The DUF5615 domain-containing protein from Halobacteria presented a mixed chemical problem. Its site combined aliphatic and aromatic side chains with several acidic residues, an arginine and exposed backbone, so a binder had to cover nonpolar surface without stranding polar groups away from water.

The target sequence was: MQILADTNVPDEYVSALRGDGHTVVYSRDITQLGPEASDAAITEYAESEGYAILSTDVSDFSERDATVPILVAPQDMSGGDVRAAVARLAALPFDPAETEPIWLTGL

The starting design, a helical minibinder of 91 residues, was: SIIDDLLNAIRKFVKKHGKKNPKLKREFDRVLGNRKLGQKLLDAWRSADTVEDSYYALEAQAKKEGFSPSFTSQLAAIILQVEAAIAAANQ

Computed backbone of the complex, before any changes:
Amino acid sequence: MQILADTNVPDEYVSALRGDGHTVVYSRDITQLGPEASDAAITEYAESEGYAILSTDVSDFSERDATVPILVAPQDMSGGDVRAAVARLAALPFDPAETEPIWLTGL
Amino acid sequence: SIIDDLLNAIRKFVKKHGKKNPKLKREFDRVLGNRKLGQKLLDAWRSADTVEDSYYALEAQAKKEGFSPSFTSQLAAIILQVEAAIAAANQ
């Protein structure tokens, strides 16, 4: 899965997901975006490039009509929990355009 | 039982996240208030042999009961976690 991590995503989550073979990039490291990009700019880039968005707070992206998955991992999760939750969601054939942000806690 | 484990997982989800998504909370509360409905959704998921087919079976049943696509996707993810936890406990 291709995953665009919002600025506040702990390094532990990114490392765990990369270890499972996902392509994970911070939005701050994307030339077109940078560290000060708005949520709108992040969403547009993710949609154009086919990234799921990883955030730590549902409020950041909850009011957007995104066509990519929006995954919410609060900062109190472990990297292992995030990795396992993402693997489970990657197996599901849900339609991201019909789905509100998905909480990873307890998955 | 797996239905008890599922209802417990749903209660935890609603307690932790329900305030931030009141529409989804109402849908899960409807299941918490009706064990037979929860069992019907779980039976639909368990009627198939693959995760993909289980998801489509759950989706069909959830639509029949008036649930949203967001409810279906979140519930499917919760069921997968519950099944994984049961499998790990049985090793």
């Amino acid at each position: 899965m291709q995953i665009l991590a919002d600025t506040n995503v702990p390094d532990e989550y990114v490392s765990a997901l990369r270890g499972d073979g996902h392509t994970v990039v911070y939005s701050r490291d994307i030339t077109q975006l940078g560290p000060e990009a708005s949520d709108a700019a992040i969403t547009e880039y993710a949609e154009s490039e086919g990234y799921a968005i990883l955030s730590t707070d549902v409020s950041d992206f909850s009011e957007r009509d995104a066509t990519v998955p929006i995954l919410v991992a609060p900062q109190d999760m472990s990297g292992g929990d995030v990795r396992a939750a993402v693997a489970r969601l990657a197996a599901l054939p849900f339609d991201p355009a019909e789905t509100e942000p998905i909480w990873l806690t307890g998955l | 039982s797996i239905i008890d484990d599922l209802l417990n997982a749903i209660r935890k989800f609603v307690k932790k996240h329900g305030k931030k998504n009141p529409k989804l909370k109402r849908e899960f509360d409807r299941v918490l208030g009706n064990r037979k409905l929860g069992q019907k959704l779980l039976d639909a998921w368990r009627s198939a042999d693959t995760v993909e087919d289980s998801y489509y079976a759950l989706e069909a049943q959830a639509k029949k009961e008036g649930f949203s696509p967001s409810f279906t996707s979140q519930l499917a993810a919760i069921i997968l976690q519950v099944e994984a936890a049961i499998a790990a406990a049985n090793q």

All structures and effects on binding described here came from computation, and none was measured in an experiment. Each mutant was compared with the parent, meaning the best design up to that point. Target residues are identified as such, and all others belong to the binder.

The E65L mutation replaced a glutamate in helix 4 that had no consistent contact with the target. This mutant ranked worse than the starting design. It could not be placed on the target with confidence, and the contacts offered no explanation for the loss.

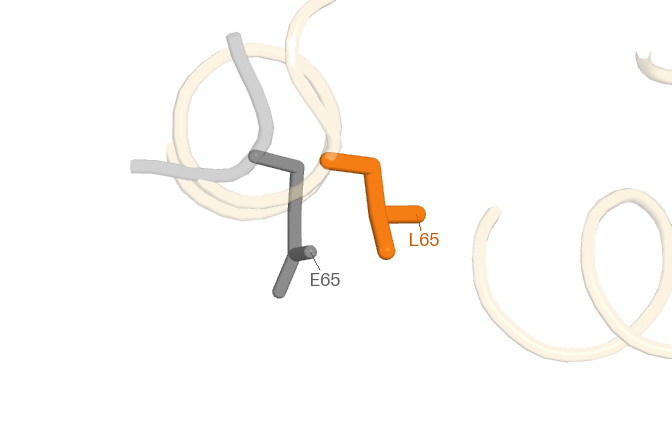
Close-up of E65L, with the old side chain in gray and the new one in orange; target residues, blue in close-ups, are too distant to appear here. In every panel, a dashed line is a polar contact in that particular model; the text follows the consensus of the predictions, so the two can differ.

W45V+E52L altered a helix 3 tryptophan that lay against target L92 and a helix 4 glutamate that touched target P93. The pair underperformed in silico, and no reliable binding geometry emerged. Shrinking the tryptophan may have uncovered target L92, although the two mutations were not separated.

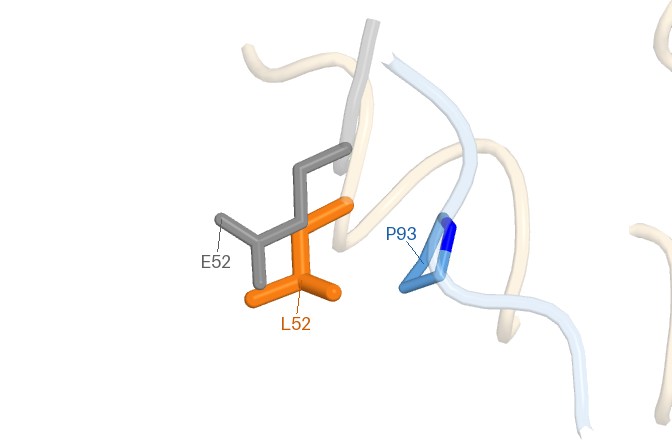
Close-up of E52L with target P93.

In H17I+E52W, the same glutamate beside target P93 became tryptophan, while isoleucine replaced a helix 1 histidine resting on target W103 and T105. The mutant was predicted to bind more weakly. Its modelled complex was too uncertain to show which substitution was unfavorable, or why.

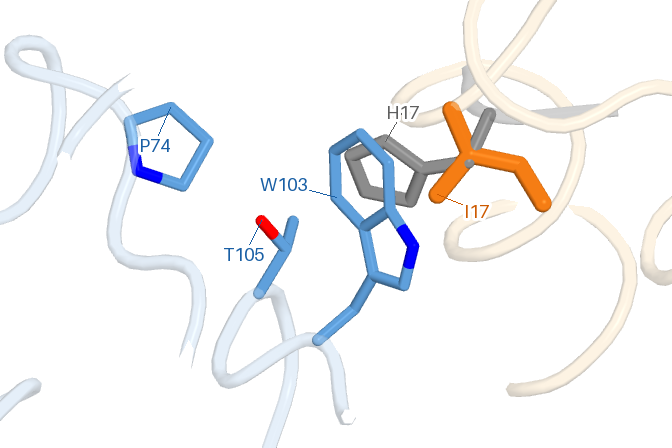
Close-up of H17I with target P74, W103 and T105.

P69T+A77S introduced two hydroxyl groups into helix 5, where P69 had contacted target E98 and A77 had contacted target L107. It ranked worse, leaving the starting design as the parent. The new contacts could not be established, so a penalty for putting serine near nonpolar target surface remained only a possibility.

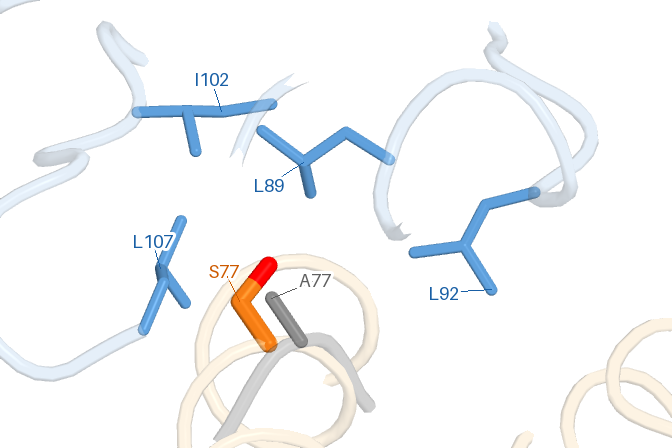
Close-up of A77S with target L89, L92, I102 and L107.

S73L+A77L enlarged two small residues one turn apart on helix 5, which had touched target F94 and L107, respectively. The mutant outperformed the starting design in silico by a wide margin and became the parent. L73 reached target L89, L92, F94, T99 and I102, while L77 lay against target R88, L89 and L92. Elsewhere, Y55 gained contact with target L92 and Q74 with target W103. Together, the leucines probably buried a hydrophobic patch between the target's helix and strand that serine and alanine had been too short to cover.

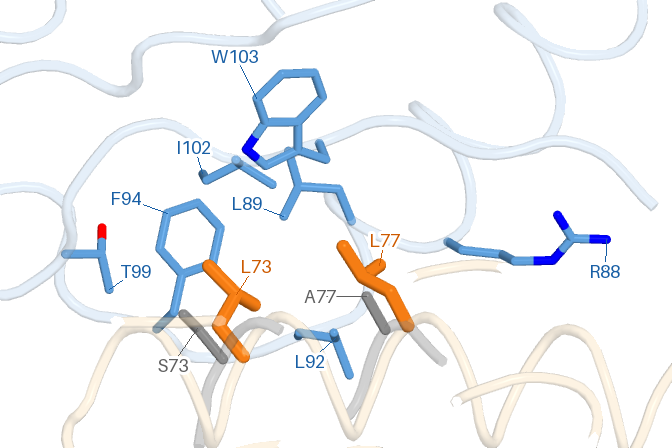
Close-up of S73L+A77L with target R88, L89, L92, F94, T99, I102 and W103.

K23H+L73N changed a helix 2 lysine that formed a salt bridge with target E100, along with the leucine seated among target L89, L92, F94, T99 and I102. The pair was expected to reduce affinity sharply. H23 only grazed target E100, and N73 kept target F94 alone. Asparagine is close to leucine in size, but its amide is costly to bury among nonpolar groups. That mismatch, the lost salt bridge or both could have caused the decline.

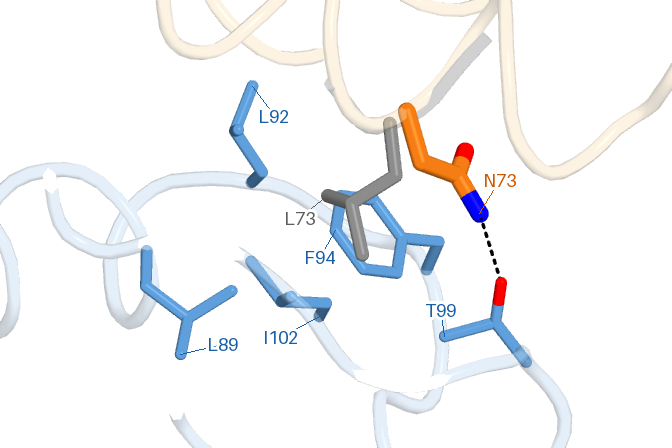
Close-up of L73N with target L89, L92, F94, T99 and I102.

K20W+Y56V replaced a helix 1 lysine that paired with target D57 and touched target V58 and W103, plus a helix 4 tyrosine on target P93. The ranking was essentially unchanged, and the parent was retained. W20 kept both packing partners but lost the salt bridge, while V56 scarcely reached target P93. Neither the ion pair nor the tyrosine ring appeared essential, unless the tryptophan compensated for them.

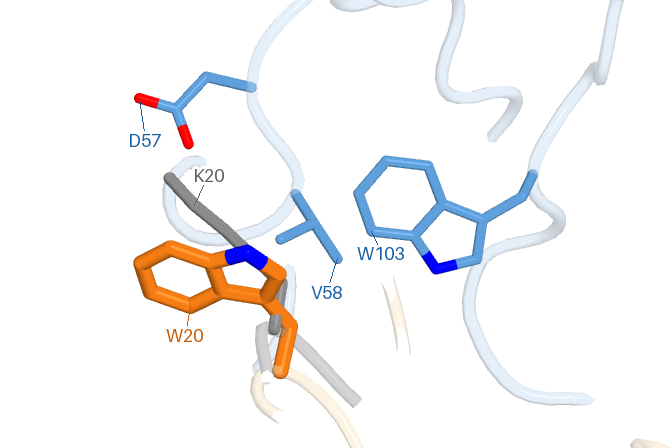
Close-up of K20W with target D57, V58 and W103.

P69K+Q81E placed opposite charges on helix 5. P69 had touched target E98, and Q81 had contacted target R88, T105 and L107, hydrogen bonding to the side chain and backbone of that threonine. This mutant was predicted to bind more tightly, and both mutations were carried forward. E81 kept the side-chain bond to target T105, bonded to the backbone of target L107 instead of T105, and added contact with target G106. K69 made only marginal contact with target E98. Each new charge lay near an opposite one on the target, which may have helped, but neither mutation was tested alone.

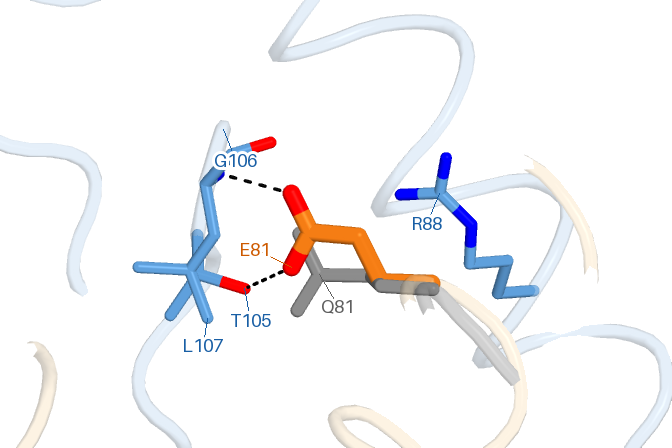
Close-up of Q81E with target R88, T105, G106 and L107.

In E52F+Q74V, nonpolar residues replaced the glutamate on target P93 and a helix 5 glutamine that lay against target W103 and hydrogen bonded to its backbone. The mutant ranked far worse than the new parent and gave no dependable model of the complex. A valine side chain cannot make that hydrogen bond, which was one plausible cause. However, every mutant altered at position 52 had fallen behind its parent, so E52F could also have contributed.

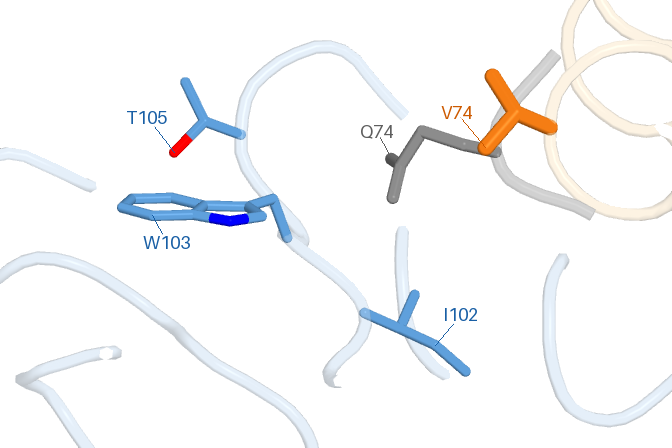
Close-up of Q74V with target I102, W103 and T105.

The single mutation L77D put a carboxylate where leucine had contacted target R88, L89 and L92. It underperformed the parent in silico. D77 formed a salt bridge with target R88 and a hydrogen bond with target T105, and it still touched target L89, but no longer L92. The new polar interactions apparently did not repay the cost of desolvating a charge and giving up leucine's hydrophobic packing.

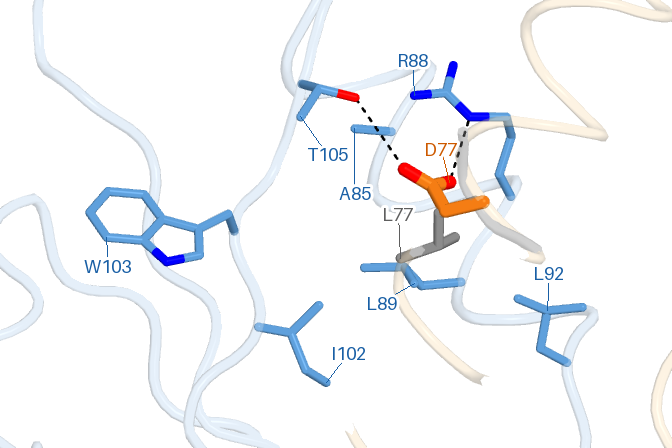
Close-up of L77D with target A85, R88, L89, L92, I102, W103 and T105.

K12E+Y56V reversed the charge of a helix 1 lysine with no stable target partner and again shortened the tyrosine on target P93. Predicted binding stayed about level, and neither mutation was kept. Neither E12 nor V56 engaged the target consistently. Having now appeared in two neutral mutants, Y56V suggested that this tyrosine added little to the interface.

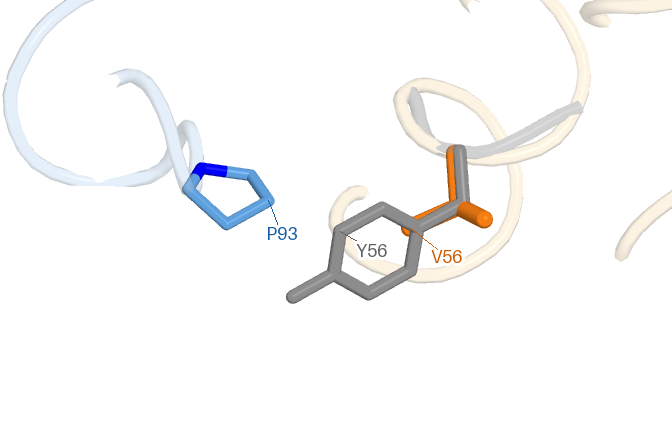
Close-up of Y56V with target P93.

Q74W exchanged the glutamine bonded to the backbone of target W103 for a bulky aromatic residue. This mutation alone was expected to reduce affinity greatly. W74 touched target I102, W103, G106 and L107, but the backbone hydrogen bond was gone. Helix 1 contacts also shifted, and K16 lost its salt bridge with target D76. Taken with the valine mutant, the result suggested that a well-placed polar group mattered more here than added nonpolar surface.

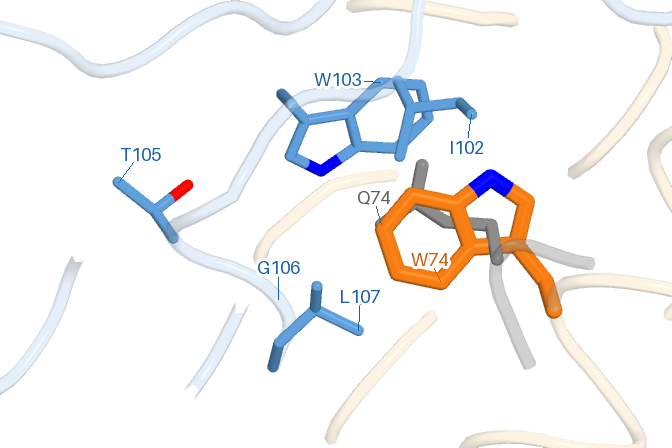
Close-up of Q74W with target I102, W103, T105, G106 and L107.

H17N+L73S changed the histidine that now lay against target P74 and W103 and restored serine where leucine contacted target L89, F94 and I102. The mutant ranked far below the parent. N17 retained only target W103, and S73 only target F94. The retreat from the hydrophobic patch resembled that of N73, making L73S the likelier cause, although this pair alone could not establish it.

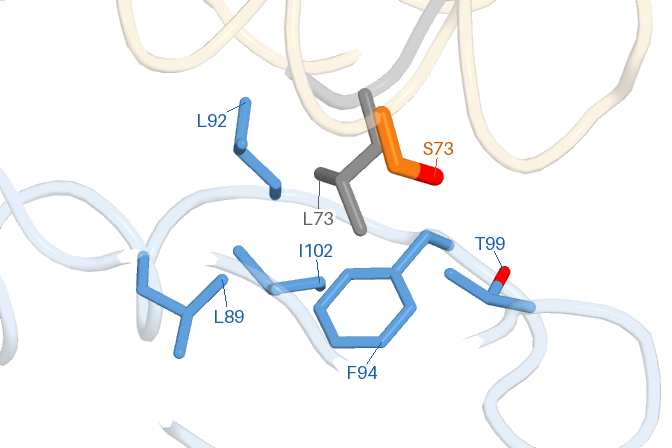
Close-up of L73S with target L89, L92, F94, T99 and I102.

K16E+L77W reversed the charge of the helix 1 lysine paired with target D76 and enlarged the leucine on target R88, L89 and L92. Much weaker binding was predicted. E16 made no lasting contact, while W77 settled against target A85, L89 and L104. Target L92 thus lost its partner at position 77, and W45 no longer touched it either. A poorly fitting indole and the broken salt bridge were both reasonable explanations.

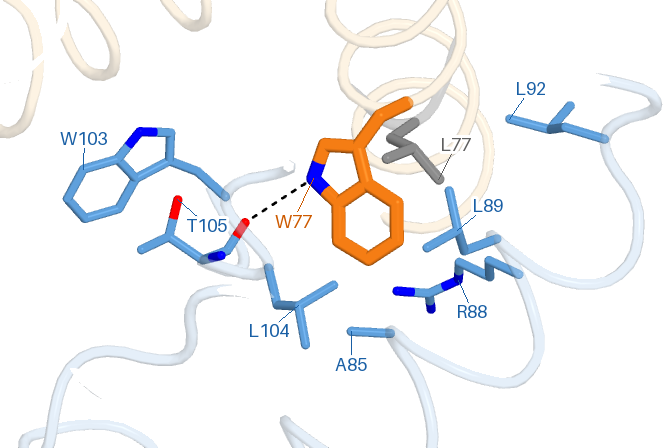
Close-up of L77W with target A85, R88, L89, L92, W103, L104 and T105.

V51L+L77Y lengthened a helix 4 valine on target A91 and substituted tyrosine for the leucine beside target R88, L89 and L92. In silico, this mutant underperformed by a large margin. L51 added contact with target L92, but W45 lost it. Y77 lay against target A85, R88, L104 and T105 and hydrogen bonded to the backbone of target L104. The ring had left both target L89 and L92, and its new contacts were probably poor replacements, though a cost from V51L could not be excluded.

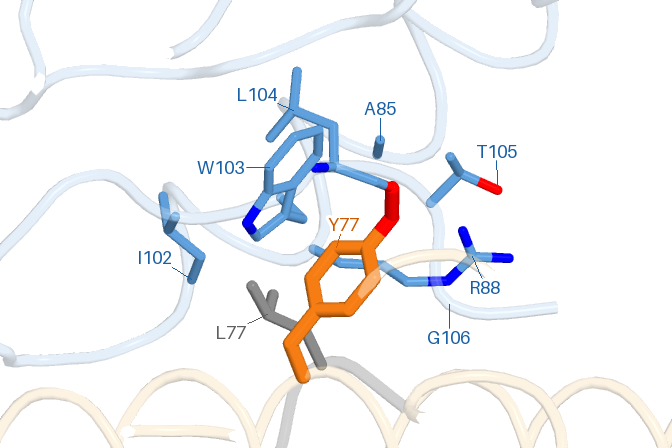
Close-up of L77Y with target A85, R88, I102, W103, L104, T105 and G106.

H17N+K40A combined replacement of the histidine on target P74 and W103 with removal of a helix 3 lysine that had no regular target contact. It ranked about the same as the parent, which was retained. N17 again kept only target W103. The apparent tolerance of H17N strengthened the inference that L73S had caused the large decline in H17N+L73S.

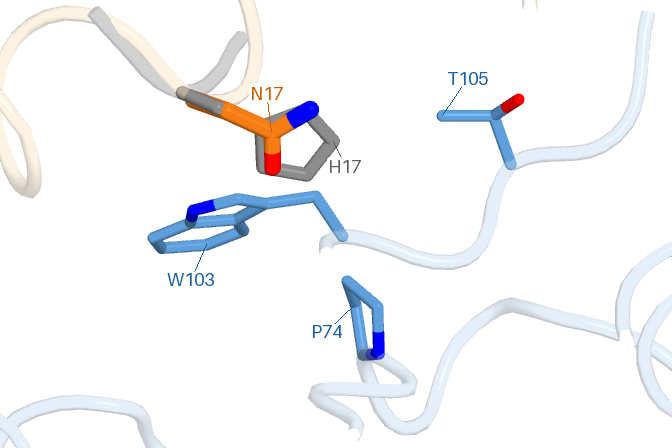
Close-up of H17N with target P74, W103 and T105.

W45T+L77F shortened the tryptophan on target L92 and placed phenylalanine where leucine met target R88, L89 and L92. The mutant was predicted to bind far more weakly. T45 lost consistent contact, and F77 turned toward target A85, R88, I102, L104 and T105, while L73 lost target L89. All three aromatic residues tried at position 77 had therefore moved toward target L104 and away from target L92. Each came with a second mutation, but the shared pattern suggested that leucine's shape mattered as well as its hydrophobicity.

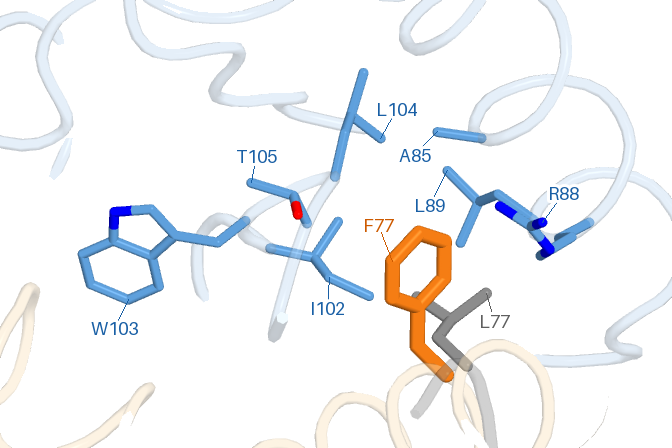
Close-up of L77F with target A85, R88, L89, I102, W103, L104 and T105.

F13N+E81N replaced a helix 1 phenylalanine on target W103 and T105, together with the glutamate hydrogen bonded to target T105 and L107. Little change in affinity was expected, and the parent stayed in place. N13 still touched target W103, while N81 hydrogen bonded to target R88 and touched target L107. New hydrogen bonds from K12 to the backbone of target L107 and from H17 to target T105 may have offset the losses, implying that this edge accepted more than one polar arrangement.

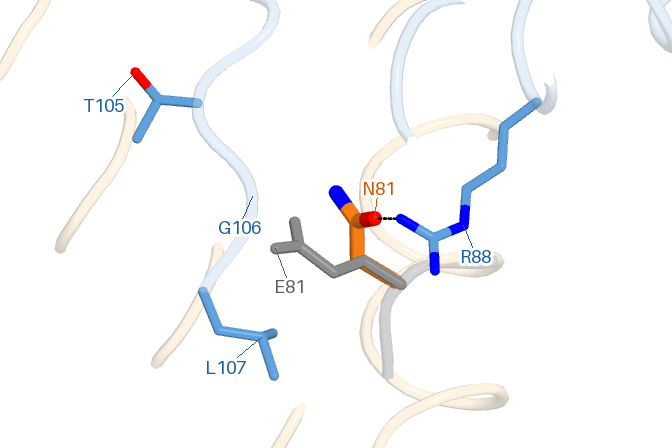
Close-up of E81N with target R88, T105, G106 and L107.

N21D converted an amide to a carboxylate in the loop after helix 1, where the asparagine had rested against target W103. The mutation was expected to enhance affinity and was kept. D21 preserved the packing and added a hydrogen bond to target W103, presumably by accepting from the indole NH. Elsewhere, H17 lost target P74 and K69 formed a salt bridge with target E98. Because that bridge had also appeared in several poorer mutants, the new hydrogen bond was the more persuasive explanation.

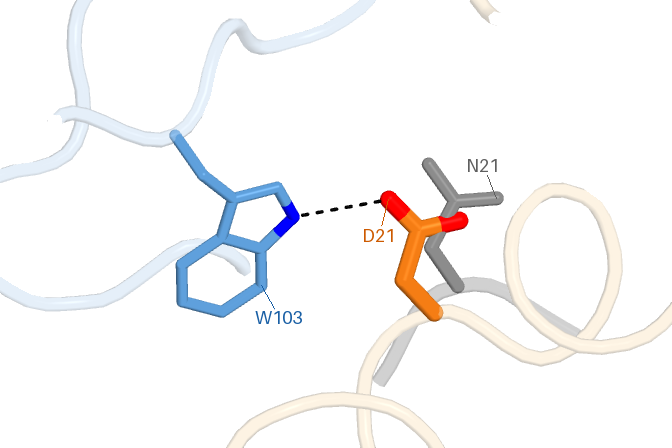
Close-up of N21D with target W103.

The best design overall carried N21D+P69K+S73L+A77L+Q81E. It ranked far better than the starting design, and its interface was predicted with confidence.

Its sequence was: SIIDDLLNAIRKFVKKHGKKDPKLKREFDRVLGNRKLGQKLLDAWRSADTVEDSYYALEAQAKKEGFSKSFTLQLALIILEVEAAIAAANQ

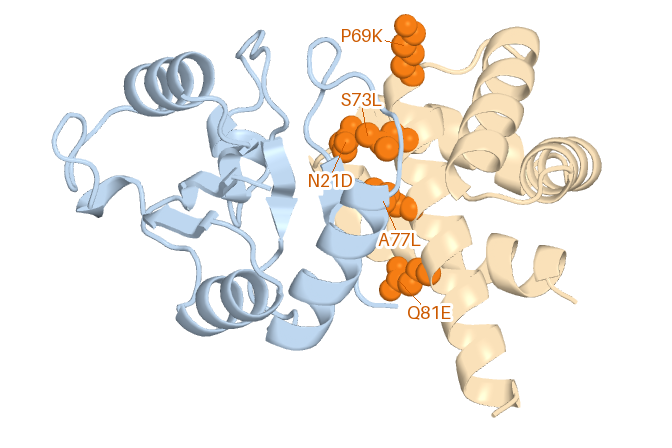
The whole final complex, with the target in pale blue, the binder in pale orange and the side chains that differ from the start as orange spheres.

Above all, the predictions favored medium-sized aliphatic side chains on helix 5, with leucines at positions 73 and 77 covering target L89, L92, F94 and I102. W45, Y55, A76 and L80 surrounded this core through contacts with target L92. Beside it, they favored specific hydrogen bonds to target W103, from glutamine at position 74 to its backbone and from aspartate at position 21 to its side chain. At the rim of the final model, complementary charges paired K16, K20, K69 and E81 with target D76, D57, E98 and R88, respectively, although none of these pairs was shown to be essential alone. Positions 12, 13, 17, 20, 40, 56 and 81 each accepted a substitution within a double mutant with little predicted effect.

The predictions disfavored small or polar residues at position 73, aspartate or aromatic rings at position 77, and nonpolar replacements for Q74, with the cleanest evidence coming from the single mutations L77D and Q74W. New contacts did not rescue mutants that gave up the leucine packing or the backbone hydrogen bond to target W103.